Engineer: The target is a GNAT family N-acetyltransferase from Vibrionales, possibly a single domain of it: MLKIKIDLHKEEISWVTEIRQLNSDILHRHILPKLQHHSYLIDFEFNERESIGTIVSGNGNTLGHFTLL

The starting binder is a 123-residue nanobody, numbered sequentially along the chain rather than by an antibody scheme: EVQLVESGGGVVQPGGSLRLSCAASGFTVSSAFMYWYRQAAGIERELIASITISGRTIYVDSVKGRFTISRDNSENTMYLQMNSLRAEDTGLYYCTASVELTGSSEEQFKTYWGQGTLVTVSS

Predicted complex (target, then binder):
Amino acid sequence: MLKIKIDLHKEEISWVTEIRQLNSDILHRHILPKLQHHSYLIDFEFNERESIGTIVSGNGNTLGHFTLL
Amino acid sequence: EVQLVESGGGVVQPGGSLRLSCAASGFTVSSAFMYWYRQAAGIERELIASITISGRTIYVDSVKGRFTISRDNSENTMYLQMNSLRAEDTGLYYCTASVELTGSSEEQFKTYWGQGTLVTVSS
Repeated sequence: MLKIKIDLHKEEISWVTEIRQLNSDILHRHILPKLQHHSYLIDFEFNERESIGTIVSGNGNTLGHFTLL
Repeated sequence: EVQLVESGGGVVQPGGSLRLSCAASGFTVSSAFMYWYRQAAGIERELIASITISGRTIYVDSVKGRFTISRDNSENTMYLQMNSLRAEDTGLYYCTASVELTGSSEEQFKTYWGQGTLVTVSS
């Protein structure tokens, strides 16, 4: 189990959750229900050396980040 | 009420140093996740450094080895020590804090942002 912290910039919220593995399907399930601005297309960029991921919209805007704890 | 106030920005030559401060009120800095972001002109703000509640520090590759995040509980302040500054470090630097919501059975946090402090690296 991995412990991650997810931060959404516009919503000004964050939470900690446990996931079995870091993949886009699992991240979608945790993140989509909490987005205020409706976006069907979100994507994730993850840097393993930094342990930091970025949440991006289809327009290329940064929506937030997540970090491995 | 939670407030974050950044200071310490200024104009510095390449290779110089600056220390940014983020003075916190309304929560204890040792009880929150805290972050530094920077925003260059025409670019979205980017996370550059964070410190967890337990004190673990995390840096993006572009600042690792040059920047150090820390906090001082007696001053209730987070710092960013910036060494070996480069032109690409120019931007508006924001501090943020994720402060735990009381009464929740889940680990949920509200995020607060400061107003930013400007750093200009130029010859």

Where do they meet?

Analyst: The structures and binding effects here all come from computation, not measurement. The binder's CDR3 runs along a target strand, pairing backbone to backbone with target E12, S14 and V16. Binder F33 and Y35 in CDR1 meet target K5, while CDR2 reaches target I52 and L68. The framework also takes part, contacting target residues that include H9, R49, E50, T62 and H65.

Engineer: Is E107W with T111Y, both in CDR3, likely to harm binding?

Analyst: Yes, the pair is predicted to be harmful. Binder E107 forms a salt bridge with target K3 and pairs with the backbone of target V16, while binder T111 pairs with target E12. The mutant has no reliable pose. Large aromatics may crowd the paired strands, but neither mutation can be blamed alone.

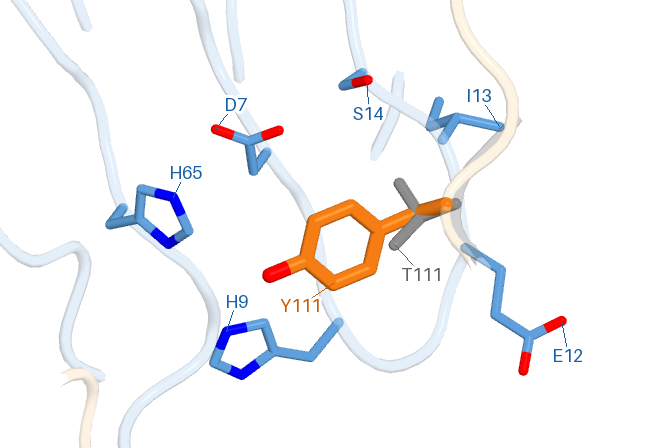
T111Y near target D7, H9, E12 and S14, with the old side chain gray, the new one orange and target residues blue. Each close-up shows one of several predicted models, with close polar atoms joined by dashes; only those that persist from model to model count as bonds in the text.

Engineer: Does F109I in CDR3 make a better or a worse binder?

Analyst: A far worse one, by prediction. Binder F109 lies against target K5, S14 and V16 and shares a backbone hydrogen bond with that serine. With isoleucine, the binder cannot be placed with confidence. A shorter, branched side chain probably cannot cover the surface that a flat ring does.

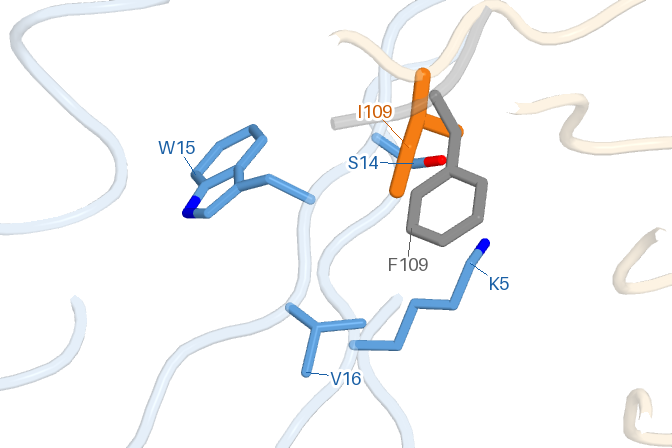
F109I laid onto the earlier design's pose, beside target K5, S14, W15 and V16.

Engineer: Is a mutant with F109Y and K110R likely to gain or lose affinity?

Analyst: Likely neither; predicted affinity holds, and the starting design remains the incumbent. Binder Y109 keeps its packing and backbone bond with target S14, though no longer resting on target K5 or V16. Binder R110 only grazes target E12, where lysine makes a salt bridge, and binder E107 loses its bridge to target K3. Retaining a ring and a positive charge may explain the tolerance.

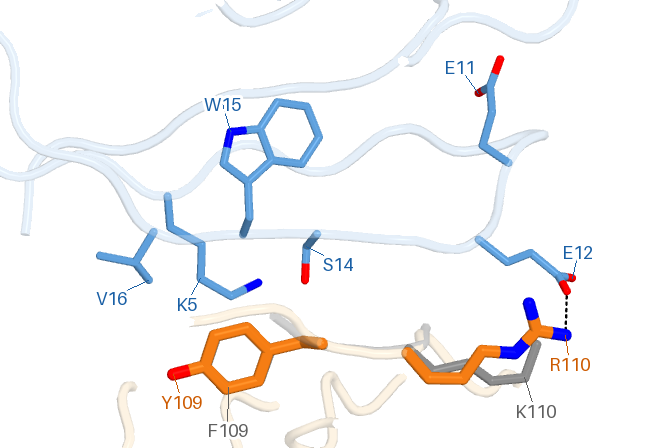
F109Y and K110R with target K5, E12, S14 and V16.

Engineer: Is T52E in CDR2 likely to hurt binding?

Analyst: No, the predicted benefit is large, and this mutant becomes the incumbent. Binder T52 just brushes target L69, and glutamate makes only glancing contact with target T67, L68 and L69. Elsewhere, binder E44 loses a hydrogen bond to target T62. These contacts do not explain the gain.

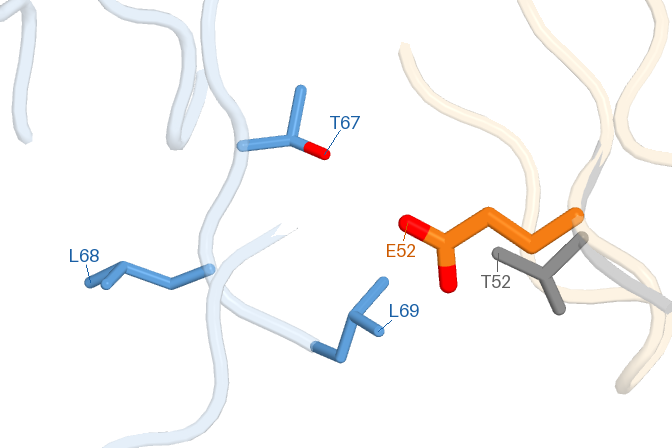
T52E beside target T67, L68 and L69.

Engineer: Does adding I58K, also in CDR2, make the binder better or worse?

Analyst: Neither; it is computed to be comparable and is not kept. Binder I58 sits against target I52 and T67. Lysine instead leans on target S51 and hydrogen bonds to the backbone of target L68. Binder R56 loses its own bond to that backbone and binder E107 its bridge to target K3, while binder Y37 gains packing on target H65. The trades may roughly cancel.

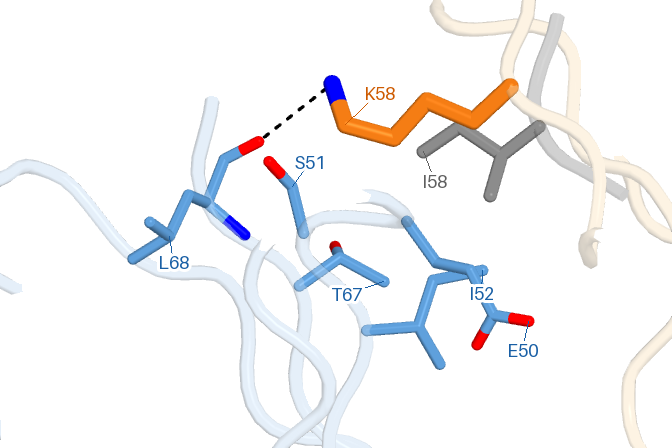
I58K among target S51, I52, T67 and L68.

Engineer: Should T111A in CDR3 gain or lose affinity?

Analyst: It is predicted to lose a great deal. Like threonine, alanine rests against target E12 and keeps the backbone hydrogen bond, and binder Y37 even gains contact with target H65. The contacts leave the loss unexplained. Threonine's preference for extended strands may help hold CDR3 in shape.

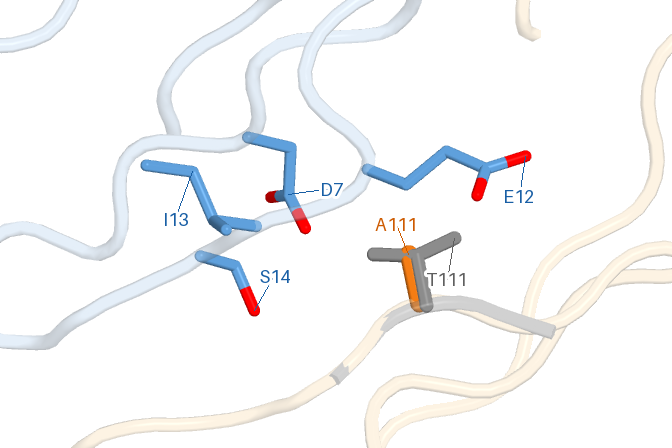
T111A with target D7, E12, I13 and S14.

Engineer: Is R56I in CDR2, together with E107L in CDR3, likely to be harmful?

Analyst: Yes, weaker binding is expected. Binder R56 hydrogen bonds to the backbone of target L68, whereas isoleucine finds no lasting contact. Binder L107 keeps its backbone bond and packing with target V16 but cannot form a salt bridge with target K3. Binder E52 settles against target L69, apparently without compensating. Either lost polar contact could matter.

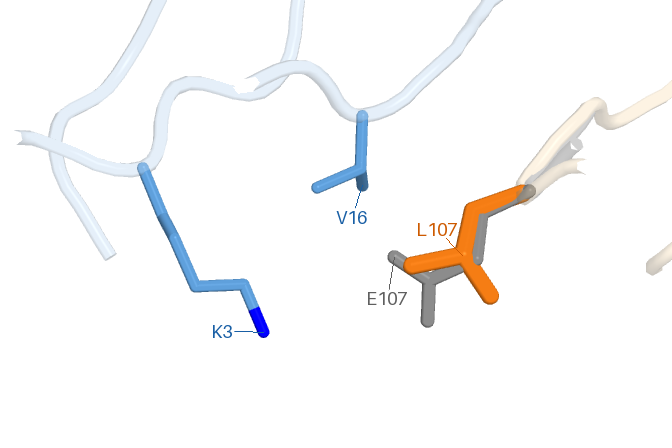
E107L beside target K3 and V16.

Engineer: Does S98D in CDR3 give a better or a worse binder?

Analyst: A better one, as modelled, and it joins T52E in the incumbent. Binder S98 hydrogen bonds to target K5, D7 and S14. Aspartate keeps the bond to target S14, and both packs against target K5 and forms a salt bridge with it. That attraction seems to outweigh the nearby negative charge of target D7. Binder E44 also regains its hydrogen bond to target T62.

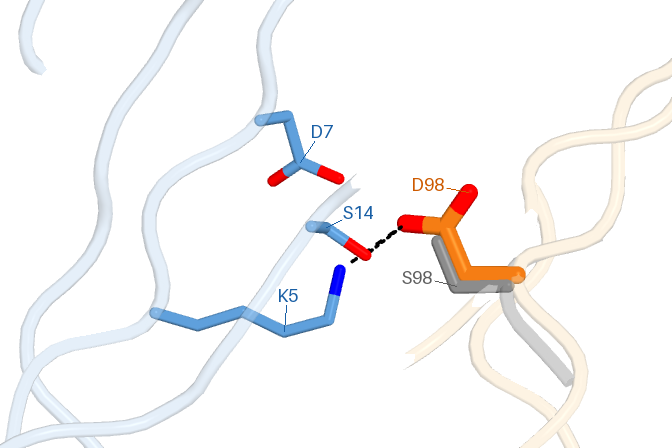
S98D with target K5, D7 and S14.

Engineer: On that background, would I58K with S105T gain or lose affinity?

Analyst: It is expected to lose affinity. Binder position 105, in CDR3, has no stable target contact either way. Binder K58 keeps isoleucine's packing on target I52 and adds hydrogen bonds to target T67 and the L68 backbone. Binder R56 gains contact with target L69, and binder K64 a salt bridge with target E50. However, binder Y35 loses its bond to target D7, and binder L47 and V60 come away from target I52 and E50, respectively.

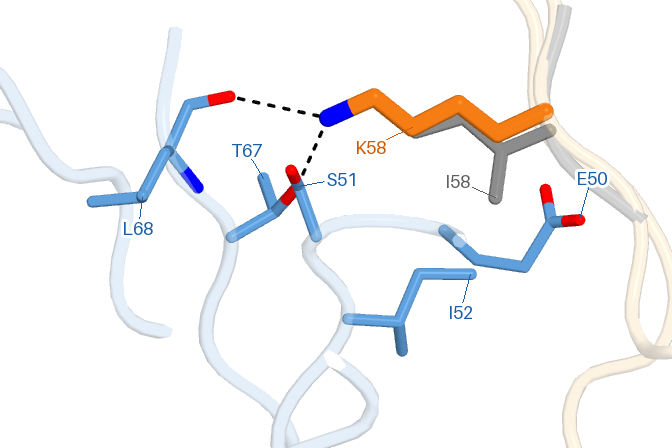
I58K near target E50, I52, T67 and L68.

Engineer: Is I58K alone likely to harm this incumbent?

Analyst: Yes, it is predicted to, so the decline does not require S105T. Lysine makes the same new hydrogen bonds, and binder Y35, L47 and V60 suffer the same losses. Local gains seem to cost fit elsewhere. Since I58K is neutral before S98D, its effect appears to depend on the background.

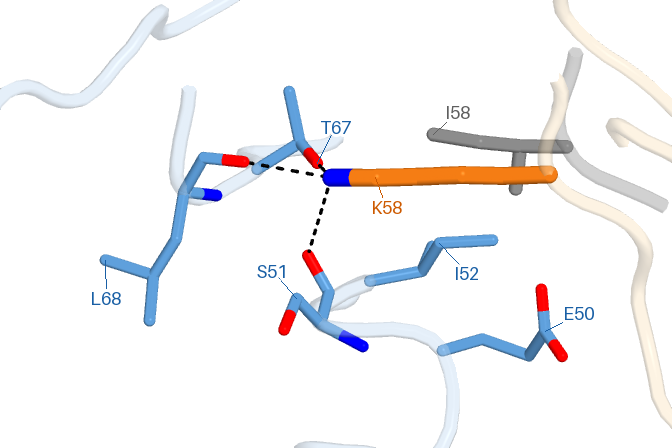
I58K with target E50, S51, I52, T67 and L68.

Engineer: Do E100R and Q108L, both in CDR3, make a better or a worse binder?

Analyst: A better one, by prediction, and both are carried forward. Binder position 100 has no persistent target contact before or after. Binder Q108 skims target S14, W15 and K34, and leucine skims only the first two. Binder E106 gains a salt bridge with target K34, while binder E107 loses its bridge to target K3. The loop may settle differently, but the credit cannot be divided between the mutations.

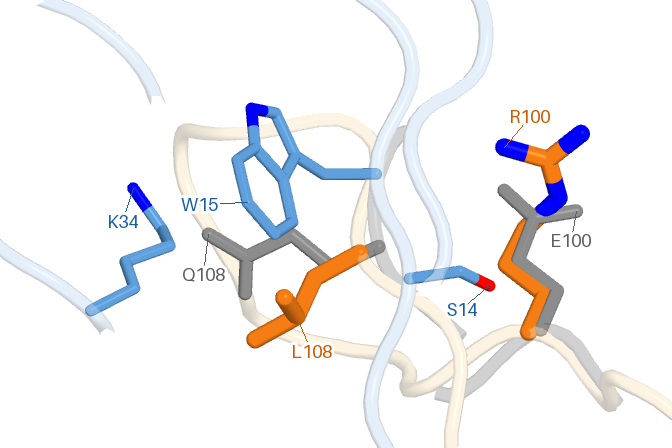
Q108L and E100R with target S14, W15 and K34.

Engineer: Is I58T likely to gain or lose affinity?

Analyst: The prediction is a loss. Binder I58 packs against target I52 and T67, while the smaller, more polar threonine scarcely reaches target E50 and I52. Binder Y35 also loses its bond to target D7, and binder F109 its contact with target K5. Isoleucine's nonpolar bulk may help seat the wider interface.

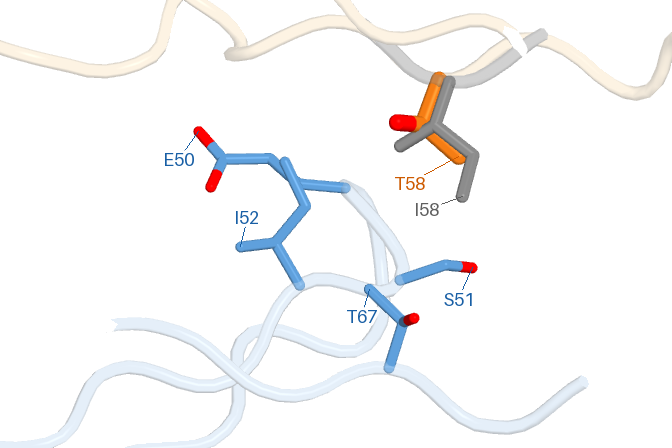
I58T among target E50, S51, I52 and T67.

Engineer: Is L108I with K110Y likely to damage binding?

Analyst: Yes, severely, according to the prediction. In the incumbent, binder L108 lightly touches target S14 and W15, and binder K110 forms a salt bridge with target E12. No dependable pose emerges for the mutant. Tyrosine cannot supply that charge, a plausible cause, although the branching of isoleucine could contribute.

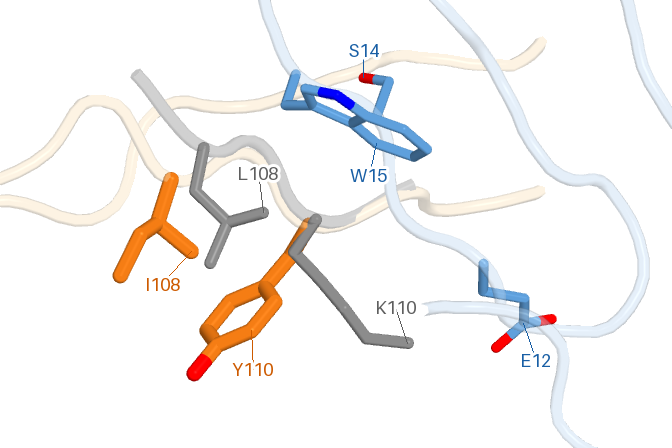
L108I and K110Y laid onto the earlier design's pose, near target E12, S14 and W15.

Engineer: Do L108Y and K110M make the binder better or worse?

Analyst: Far worse, as computed, and its placement is again uncertain. Methionine is long and flexible like lysine but has no charge to offer target E12, while tyrosine replaces leucine's light contact with a bulkier side chain. This fits a need for positive charge at binder position 110, though neither double mutant isolates it.

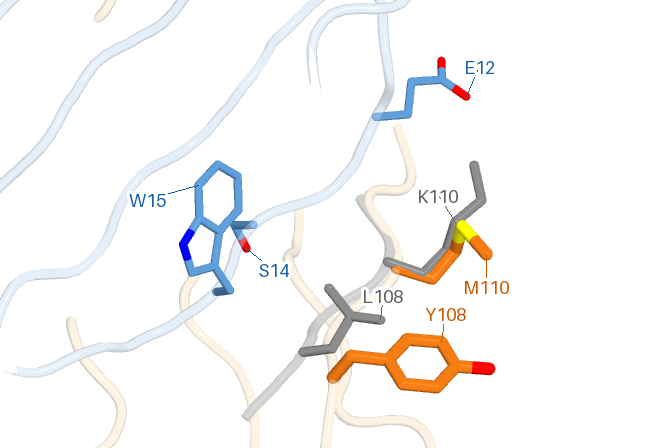
L108Y and K110M laid onto the earlier design's pose, near target E12, S14 and W15.

Engineer: Would E52N in CDR2 gain or lose affinity?

Analyst: A large loss is predicted. Binder E52 only brushes target T67 and L69, yet the asparagine mutant has no convincing bound pose. Glutamate thus does much better than either threonine or asparagine. Its charge or length may matter, but the contacts do not show how.

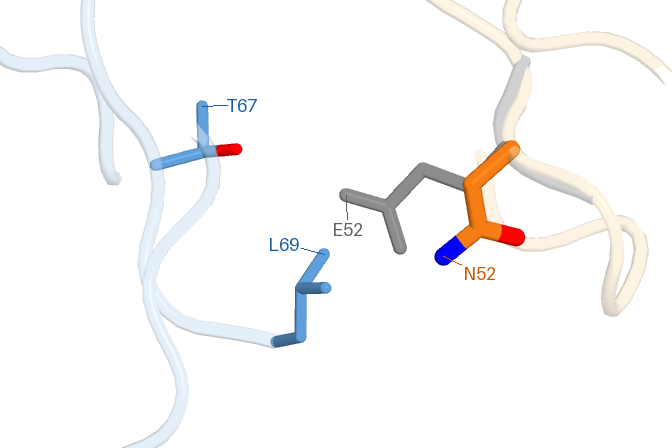
E52N laid onto the earlier design's pose, beside target T67 and L69.

Engineer: Is E107T likely to be harmful?

Analyst: Yes, modelled binding is weaker. Both residues rest on target V16 and pair with its backbone, and the incumbent already lacks the bridge to target K3, so no lost contact accounts for this. Glutamate might still attract that lysine from a distance.

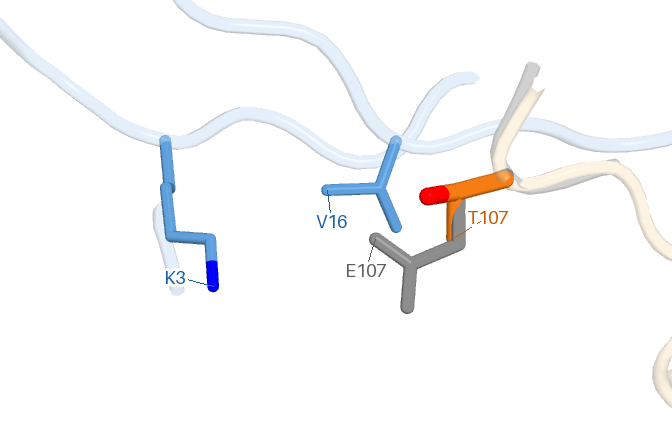
E107T beside target K3 and V16.

Engineer: Does E106R, next door in CDR3, give a better or a worse binder?

Analyst: A worse one is predicted. Binder E106 forms a salt bridge with K34 on a target helix, and arginine puts a positive charge beside that lysine instead. Turning attraction into repulsion is the likely cause.

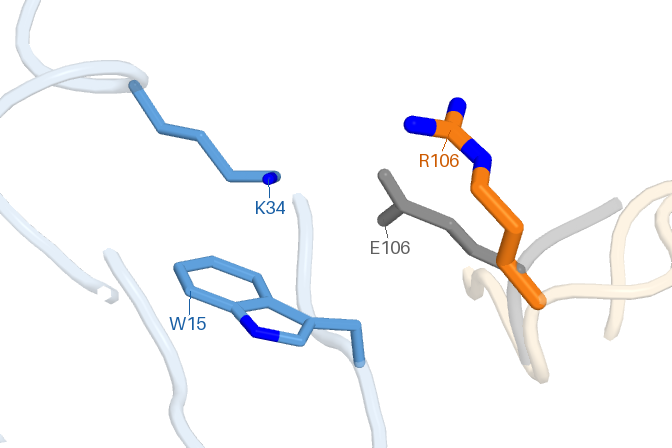
E106R with target W15 and K34.

Engineer: Is D98S with K110R likely to gain or lose affinity?

Analyst: It is predicted to lose affinity. Binder S98 returns to hydrogen bonding with target K5, D7 and S14, giving up the salt bridge, and binder R110 hardly reaches target E12, lysine's partner. Binder E44 also loses packing on target T62, and binder K64 a bond to the backbone of target R49. The earlier gain from S98D alone implicates the reversion, but arginine may share the cost.

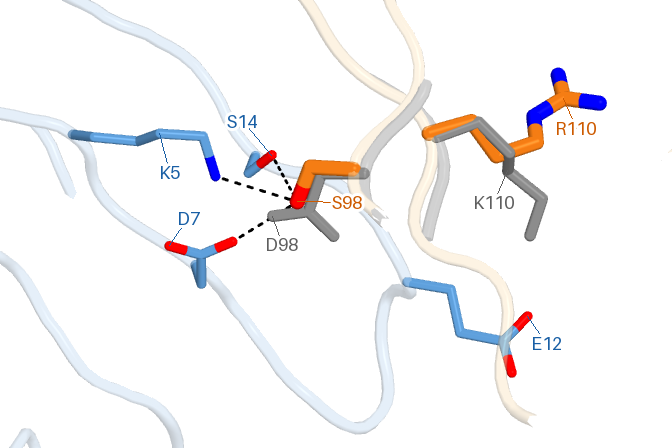
D98S and K110R with target K5, D7, E12 and S14.

Engineer: Which design is best overall?

Analyst: The incumbent carrying T52E, S98D, E100R and Q108L, which has a confidently modelled interface and is predicted to bind far better than the start: EVQLVESGGGVVQPGGSLRLSCAASGFTVSSAFMYWYRQAAGIERELIASIEISGRTIYVDSVKGRFTISRDNSENTMYLQMNSLRAEDTGLYYCTADVRLTGSSEELFKTYWGQGTLVTVSS

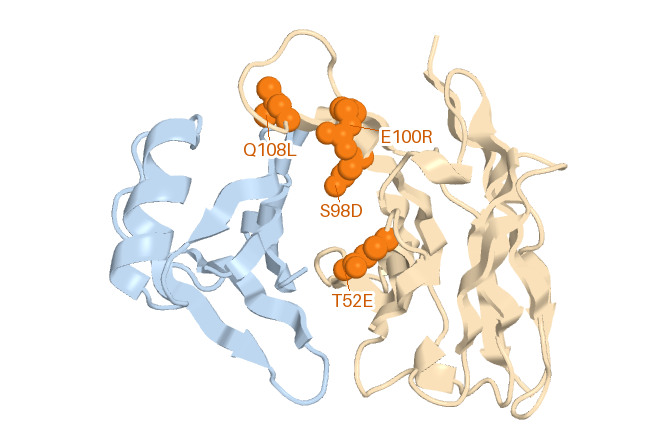
The whole final complex, with the target pale blue, the binder pale orange and side chains that differ from the start as orange spheres.

Engineer: What does this target want from a binder?

Analyst: The predictions favor a CDR3 paired with the target strand from E12 to V16, with an aromatic ring at binder position 109 and threonine at 111. Around it they favor complementary charges: binder D98 for target K5, binder E106 for target K34, and probably binder K110 for target E12. Glutamate is also preferred at binder positions 52 and 107, for reasons the contacts leave open, while binder R100 and L108 are supported only as a pair.

Beyond CDR3, they favor binder I58 against target I52, and possibly binder R56 at the target L68 backbone. Binder F33, Y35, Y37, E44, L47, V60 and D61 supply much of the remaining interface, though no mutant tests them. The predictions argue against a positive charge facing target K34, against removing the charge at binder position 110 or the ring at 109, and against adding hydrogen bonds at the expense of existing packing. They also warn against treating a lightly contacting residue such as binder E52 as free to change.